Interviewer: What surface does this antibody Fv cover on its target, the head-tail adaptor protein?

Designer: A patch of strands and neighboring loops, where arginines and lysines lie among hydrophobic side chains. All complexes here are modeled, and all binding outcomes are predicted rather than measured.

Interviewer: The target sequence is: MSDKPLNPGDLNCRVILREVKSGRGPLGEVLPAAPVVMGKAWAKIEPISNRKIRSADQQQIVETCLFTLYPRRDISIDWQIVTTAGVFTVRVVDRVSHADRILITGEADIRHDRTEP

The starting Fv, numbered sequentially along each chain, is: VH: EVQLLESGGGLVQPGGSLRLSCAASGFTFSNYDMSWVRQAPGKGLEWVSSIWAIEGLKYYADSVKGRFTISRDNSKNTLYLQMNSLRAEDTAVYYCARGPPFILTPNDDDIVWGQGTTVTVSS VL: QAVLTQPASLSASPGASASLTCTLRSGISVGEYEIYWYQQKPGSPPQYLLRYFSDKLKQQGSGVPSRFSGSKDASANAGILLISGLQSEDEADYYCMIDLGTDDVFGGGTKLTVL

The predicted pose of the binder on its target:
């Protein structure tokens, strides 16, 4: 990983952080979790990769981004990061590589829908 | 020039309602979080409510939850605060404030305050 | 316990420096929050001064003189507004603020007197 200091203004995107939990209904059934907004944060957003996943006649594009945030202890795997470009699920949280930031790997299922010209 | 101009304050009896407006100009209104902050006479600043640029999420201080509703009309560049079930302790100057944009831009990242509009809740 | 605590008043001489503190409640670490600072003169709305997270992550308000600066004192769990080269027009109330996630929280304010 880079040892470079953060440049001034590098955290220039505002994002919403959401916690996703499993819930249970009145009968004990497992329900889809409703995300809970935990707050907003400044982030640097860097695309890492795009890969295509094919299933039947549909094509899905999975985008992976590296998010750099201020240090914080609450964000966890499977949280969501909401951006103007989409919603990313947290896959990796790296709190150890740098003392002055955290690095988060997030994945978005950016569907390659059949957009008609 | 960025400008925020509040209106709609006035004298109202306890239990009454008022709607405050904040007319915004000089910036891309939809790109910014917006807030209401109040100041009772001789007292400090108290956050009342915010509406976020991303997804239009709304948050309220505990003291006003259930009584106040924040909203925005991006087509009119206007922020609103609907205040119901007003109490004497709601007496204050109400400021409209522009929060951070959802993407930082050079020379337009400042927090900006309006001039305030006075609400007096009194019998 | 208040989330943010500011001393009610502070006095300093013209040309000197004033160090205004904004102490976070136990259990809330100053190192994790961006501290916003505002100046308010009597009869006027507040004015944005600056925000500070670290020396690499900070922003000075447009037109705010460089003699205003932010810092943090981790051992005191406090944000600091430093005003150097004090001038008579710096006499005002000063508020700190943090974003606790979904809620914004202000300190009680410090009245700075320049004698």
């Amino acid at each position: 990983m880079s040892d470079k200091p953060l440049n001034p203004g590098d955290l220039n995107c505002r994002v919403i952080l959401r916690e996703v939990k499993s819930g249970r209904g009145p009968l004990g059934e497992v329900l889809p979790a409703a995300p809970v907004v935990m707050g907003k944060a400044w982030a640097k957003i860097e695309p890492i990769s795009n890969r295509k996943i094919r299933s039947a006649d549909q094509q899905q594009i999975v985008e992976t981004c590296l998010f750099t945030l201020y240090p914080r202890r609450d964000i966890s795997i499977d949280w969501q990061i909401v951006t103007t470009a989409g919603v990313f699920t947290v896959r990796v949280v790296d709190r150890v590589s740098h003392a002055d930031r955290i690095l988060i790997t997030g994945e978005a299922d950016i569907r390659h829908d059949r957009t008609e010209p | 020039e960025v400008q925020l101009l509040e209106s709609g304050g006035g004298l109202v009896q306890p239990g009454g309602s008022l709607r405050l407006s904040c007319a915004a100009s000089g910036f891309t209104f939809s790109n910014y979080d917006m807030s209401w902050v109040r100041q009772a006479p001789g007292k400090g600043l108290e956050w009342v409510s915010s509406i976020w640029a991303i997804e239009g999420l709304k948050y309220y201080a505990d003291s006003v939850k259930g009584r106040f509703t924040i909203s925005r009309d991006n087509s009119k560049n206007t922020l609103y605060l609907q205040m119901n079930s007003l109490r004497a302790e709601d007496t204050a100057v109400y400021y409209c404030a522009r929060g951070p944009p959802f993407i930082l831009t050079p020379n337009d990242d400042d927090i900006v305050w309006g001039q305030g509009t006075t609400v007096t809740v009194s019998s | 316990q208040a989330v943010l605590t500011q001393p009610a008043s502070l006095s300093a001489s013209p040309g000197a420096s004033a160090s205004l503190t904004c102490t976070l409640r136990s259990g809330i670490s100053v190192g994790e929050y961006e501290i916003y600072w505002y100046q308010q003169k009597p009869g006027s709305p507040p004015q944005y001064l600056l925000r500070y997270f670290s020396d690499k992550l900070k922003q000075q308000g447009s037109g705010v003189p460089s003699r205003f600066s932010g810092s943090k004192d981790a051992s005191a769990n406090a944000g600091i507004l430093l005003i150097s080269g004090l001038q008579s027009e710096d006499e005002a109330d000063y508020y700190c603020m943090i974003d606790l996630g979904t809620d914004d929280v202000f300190g009680g304010g410090t009245k700075l007197t320049v004698l």

Each candidate is made from and compared with the incumbent, the best design so far. Is light-chain E32S a stronger binder than the start?

Designer: No, it is predicted to be weaker. Light-chain Glu32 in CDR-L1 forms a salt bridge with target Arg73. The candidate cannot be placed reliably, but short, neutral serine probably cannot replace that pairing.

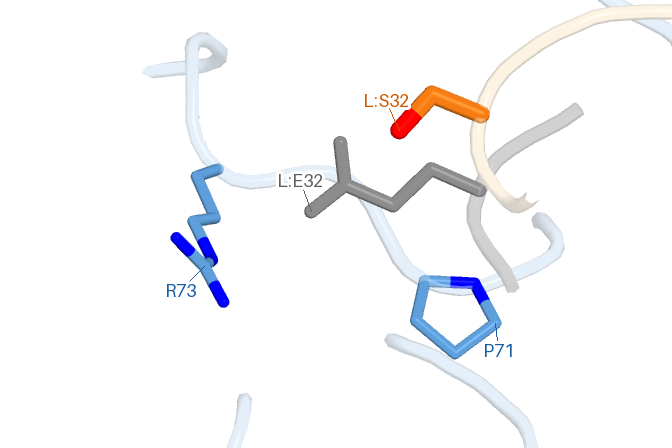
Light-chain E32S near target Pro71 and Arg73, with the old side chain gray, the new orange and target residues blue. The close-ups each come from a single predicted structure, whose polar contacts are dashed; the text follows the consensus of the predictions, so the two can differ.

Interviewer: Does light-chain Y36I disrupt association with the target?

Designer: Yes, modeled association is disrupted. Light-chain Tyr36 only grazes target Arg14 and Trp42, and isoleucine's placement is uncertain, so contacts do not explain the loss.

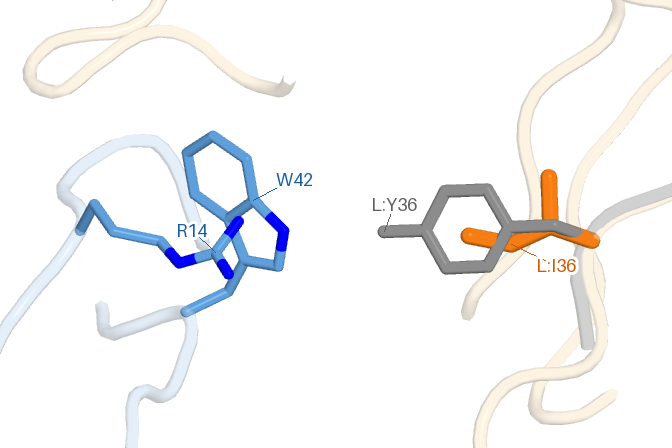
Light-chain Y36I near target Arg14 and Trp42.

Interviewer: Is heavy-chain P101Y/F102L worse at binding?

Designer: Yes, it is predicted to be worse. In heavy-chain CDR-H3, Pro101 makes little contact, while Phe102 shares a backbone hydrogen bond with target Arg14 and rests against target Thr84. No dependable pose emerges. The loop may change shape, though neither edit can be singled out.

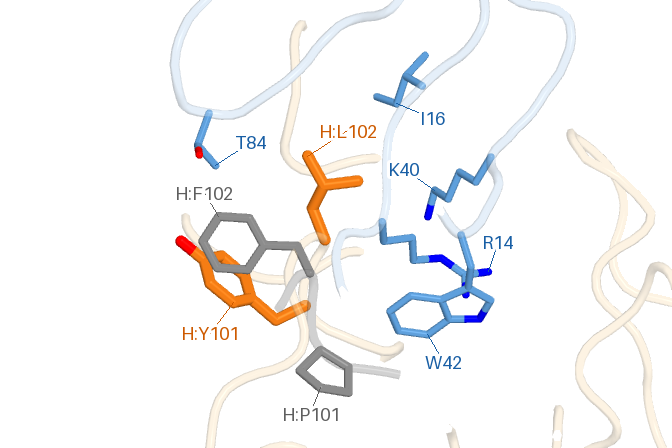
Heavy-chain P101Y/F102L near target Arg14, Trp42 and Thr84.

Interviewer: Is heavy-chain L104F with light-chain F53S stronger than the incumbent?

Designer: No, weaker in the prediction. Heavy-chain Leu104 lies against target Asn12 and Trp42, and light-chain Phe53 in CDR-L2 covers target Tyr70 and Pro71. The new arrangement is uncertain; crowding at the first site or lost packing at the second could be responsible.

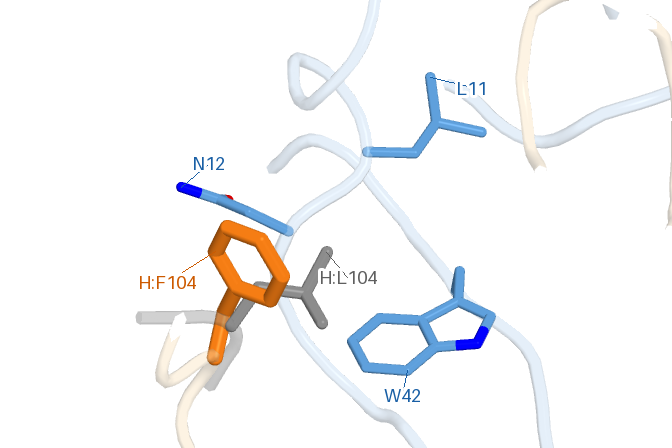
Heavy-chain L104F near target Leu11, Asn12 and Trp42.

Interviewer: Does light-chain T102A disrupt association?

Designer: Yes, it is expected to. This CDR-L3 threonine only brushes target Val37, Met38 and Gly39. Without a trustworthy pose for the candidate, the cause stays unclear.

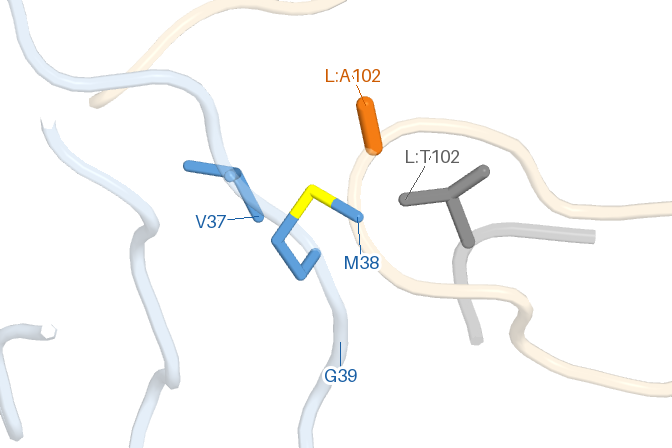
Light-chain T102A near target Val37, Met38 and Gly39.

Interviewer: Is heavy-chain Y59R worse at binding?

Designer: Yes, computed binding is worse. Heavy-chain Tyr59 in CDR-H2 hardly reaches target Val37. Arginine's position is unresolved, but its positive charge may suit this basic surface poorly.

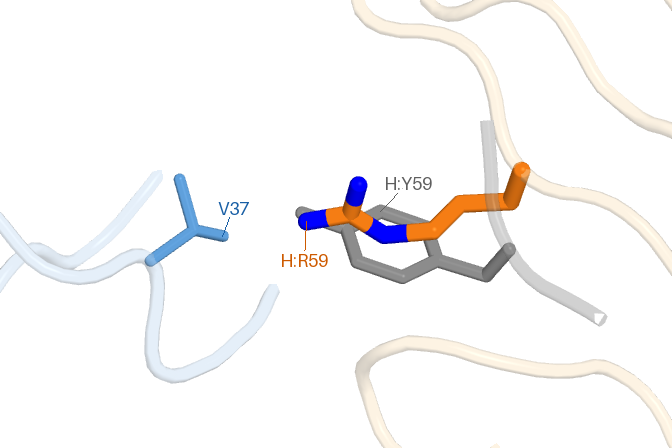
Heavy-chain Y59R near target Val37.

Interviewer: Is heavy-chain D33L a stronger binder?

Designer: No, it is modeled as weaker. Heavy-chain Asp33 in CDR-H1 forms salt bridges with target Arg14 and Lys40. The candidate has no convincing pose, plausibly because leucine puts hydrocarbon where those charges need a partner.

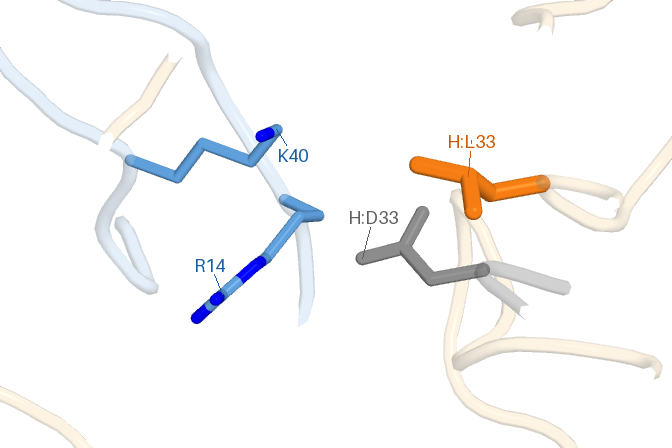
Heavy-chain D33L near target Arg14 and Lys40.

Interviewer: Does heavy-chain L57T disrupt association?

Designer: No, predicted association is about the same. Heavy-chain Leu57 in CDR-H2 leans on target Val37, whereas threonine makes no lasting contact, so that packing seems dispensable. The start remains the incumbent.

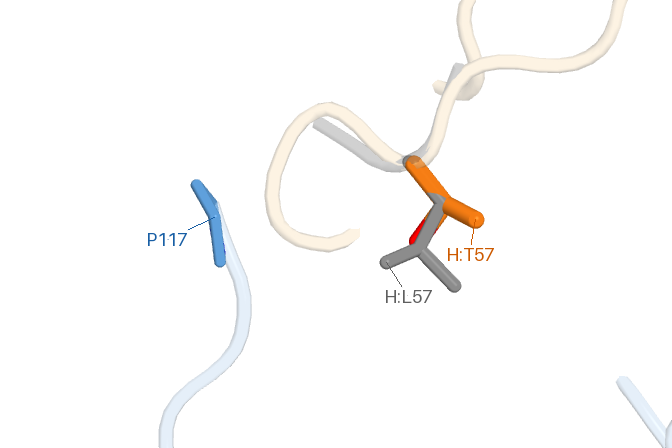
Heavy-chain L57T with target Pro117, the old binder laid onto the new pose.

Interviewer: Is heavy-chain W52Q worse at binding?

Designer: Yes, the prediction is worse. Heavy-chain Trp52 in CDR-H2 spreads across target Ile16, Val37, Gly39 and Lys40. The candidate's fit is uncertain, but smaller, polar glutamine is unlikely to cover those strands as the broad ring does.

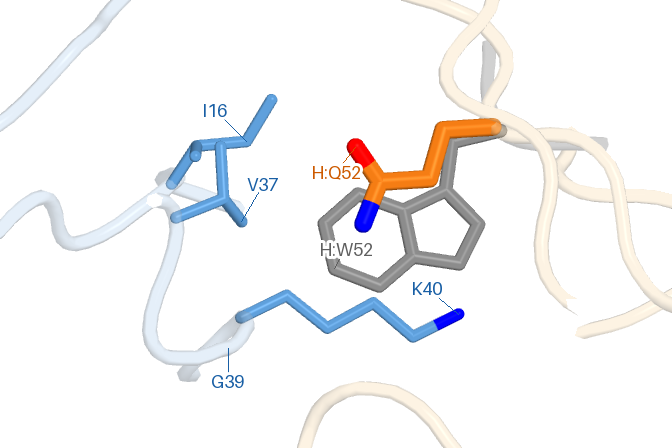
Heavy-chain W52Q laid onto the earlier pose, near target Ile16, Val37, Gly39 and Lys40.

Interviewer: Is light-chain L57Y a stronger binder?

Designer: Yes, it is predicted to be stronger and becomes the incumbent. Light-chain Leu57 in CDR-L2 contacts target Leu6 and Tyr70. Tyrosine keeps both, reaches target Leu11 and hydrogen-bonds to the backbone of target Asp100. A longer side chain with a polar tip apparently suits these loops.

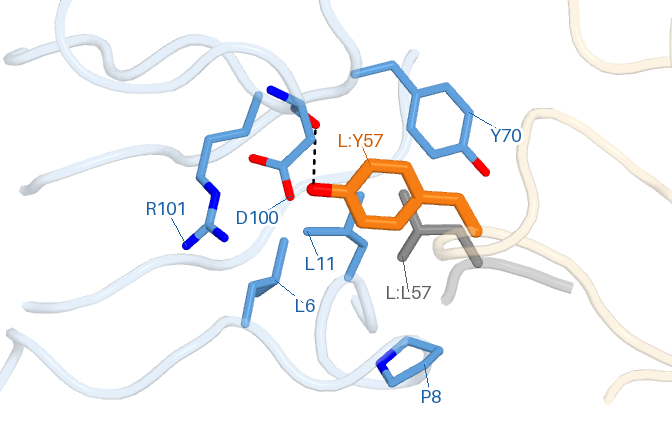
Light-chain L57Y near target Leu6, Leu11, Tyr70 and Asp100.

Interviewer: Does light-chain D99E disrupt association?

Designer: No, modeled association is promoted, and the edit carries forward. Light-chain Asp99 in CDR-L3 pairs with target Arg14; glutamate bridges to target Lys40 as well, probably thanks to its extra carbon. Elsewhere, heavy-chain Ile103 gains contact with target Cys13, while light-chain Tyr57 loses target Leu6.

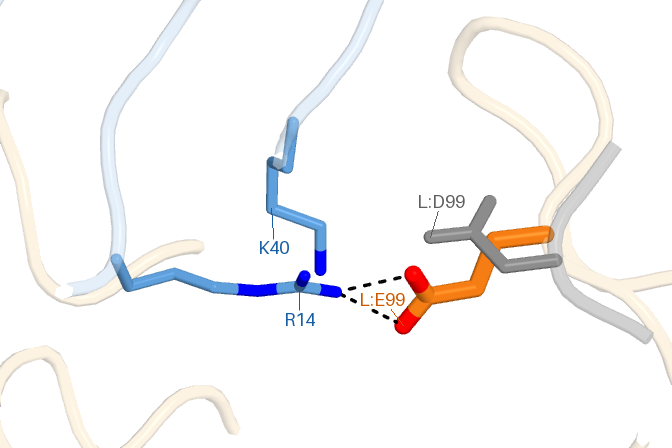
Light-chain D99E near target Arg14 and Lys40.

Interviewer: Is heavy-chain L57N/I103F worse at binding?

Designer: No, it is predicted to be equivalent, so the incumbent stays. Heavy-chain position 57 skims target Ile16 and Val37 either way. Heavy-chain Phe103 keeps target Cys13 and adds target Asn12, but heavy-chain Ile54 loses target Thr84, perhaps offsetting that gain.

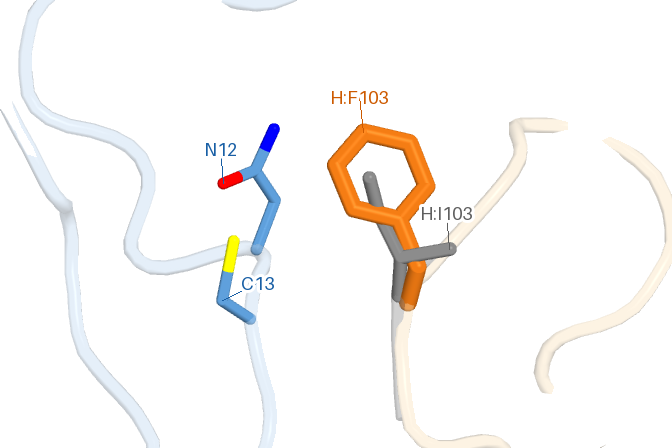
Heavy-chain I103F near target Asn12 and Cys13.

Interviewer: Is heavy-chain E55T with light-chain K56Y a stronger binder?

Designer: No, computed binding is weaker. Heavy-chain Glu55 in CDR-H2 pairs with target Arg18, and light-chain Lys56 in CDR-L2 with target Asp100. Threonine instead touches target Ile16, and tyrosine merely rests on target Asp100. Losing two salt bridges may explain it, though some packing elsewhere also disappears.

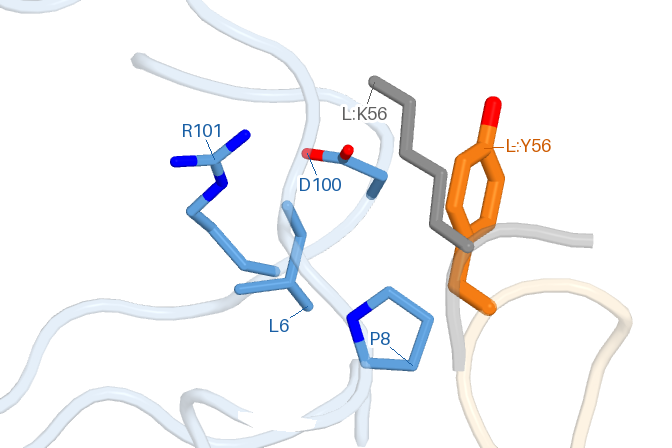
Light-chain K56Y near target Asp100 and Arg101.

Interviewer: Does heavy-chain P100F/F102P disrupt association?

Designer: No, predicted association is promoted, and both edits join the incumbent. Heavy-chain position 100 still meets target Trp42, and position 102 keeps its backbone bond to target Arg14 and its contact with target Thr84. Heavy-chain Ile103 loses target Cys13. These contacts do not explain the gain; better aromatic packing or a stiffer loop tip might.

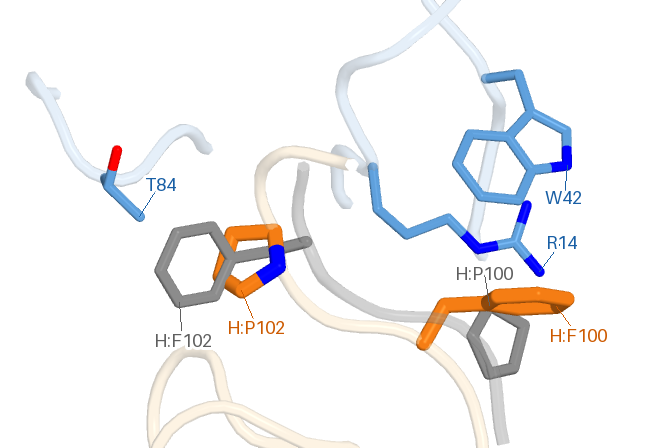
Heavy-chain P100F/F102P near target Arg14, Trp42 and Thr84.

Interviewer: Is heavy-chain L104T with light-chain K56V worse at binding?

Designer: No, it is modeled as equivalent and is not kept. Threonine retains leucine's backbone bond to target Asn12 and contact with target Trp42, and trades packing against that asparagine for more hydrogen bonds. Valine gives up the salt bridge to target Asp100. The effects may cancel, or both may be small.

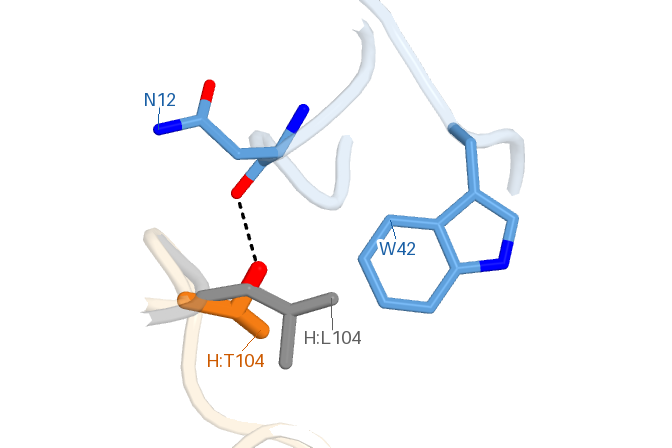
Heavy-chain L104T near target Asn12 and Trp42.

Interviewer: Is heavy-chain Y59V a stronger binder?

Designer: No, expected binding is equivalent, and the incumbent stands. Tyrosine's faint contact with target Val37 disappears, while heavy-chain Leu57 settles against that residue. This suggests the earlier trouble comes from adding arginine rather than removing the ring.

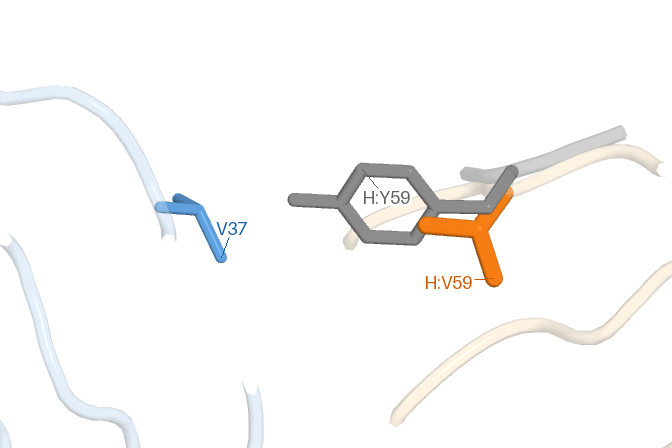
Heavy-chain Y59V near target Val37.

Interviewer: Does heavy-chain P106N with light-chain F53M disrupt association?

Designer: No, predicted association is essentially unaffected, and neither edit is kept. Heavy-chain position 106 stays at the margin, near target Lys4. Methionine holds target Tyr70 but loses target Pro71, and light-chain Lys56 loses its salt bridge. A sizable nonpolar side chain may suffice at light-chain position 53.

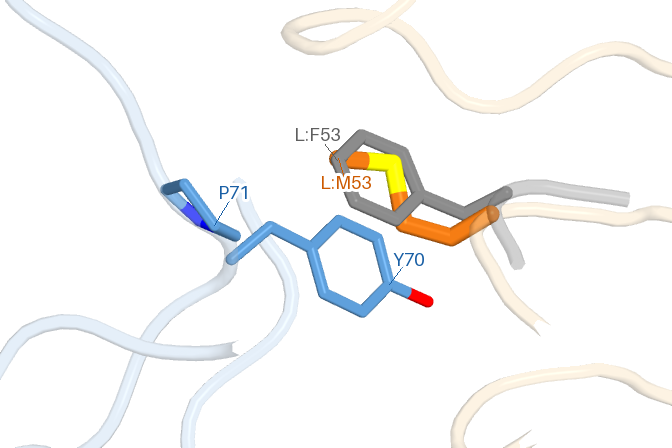
Light-chain F53M near target Tyr70 and Pro71.

Interviewer: Which design is best overall?

Designer: The one with light-chain L57Y/D99E and heavy-chain P100F/F102P, predicted to bind far better than the start. Its sequence is: VH: EVQLLESGGGLVQPGGSLRLSCAASGFTFSNYDMSWVRQAPGKGLEWVSSIWAIEGLKYYADSVKGRFTISRDNSKNTLYLQMNSLRAEDTAVYYCARGFPPILTPNDDDIVWGQGTTVTVSS VL: QAVLTQPASLSASPGASASLTCTLRSGISVGEYEIYWYQQKPGSPPQYLLRYFSDKYKQQGSGVPSRFSGSKDASANAGILLISGLQSEDEADYYCMIELGTDDVFGGGTKLTVL

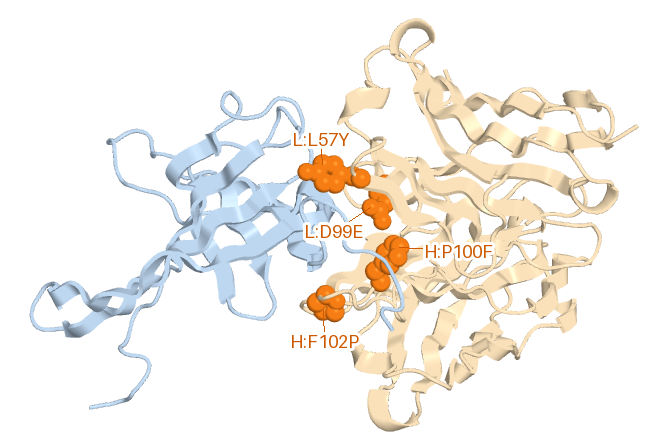
The final complex, with the target pale blue, the binder pale orange and side chains differing from the start as orange spheres.

Interviewer: What does this target want from a binder?

Designer: The predictions favor acids facing its positive charges: heavy-chain Asp33 and light-chain Glu99 around target Arg14 and Lys40, light-chain Glu32 at target Arg73, and probably heavy-chain Glu55 at target Arg18.

They also favor broad rings, with heavy-chain Trp52 across the strands and light-chain Tyr57 against target Leu11 and Tyr70, beside a nonpolar light-chain position 53. Heavy-chain Phe100 and Pro102 are favored as a pair, in a loop that covers target Trp42 and bonds to the backbone of target Asn12 and Arg14.

Heavy-chain positions 57 and 59 tolerate smaller neutral residues. The predictions disfavor removing the paired acids or the tryptophan, putting arginine at heavy-chain position 59, and trimming light-chain Tyr36 or Thr102, however slight their starting contacts look.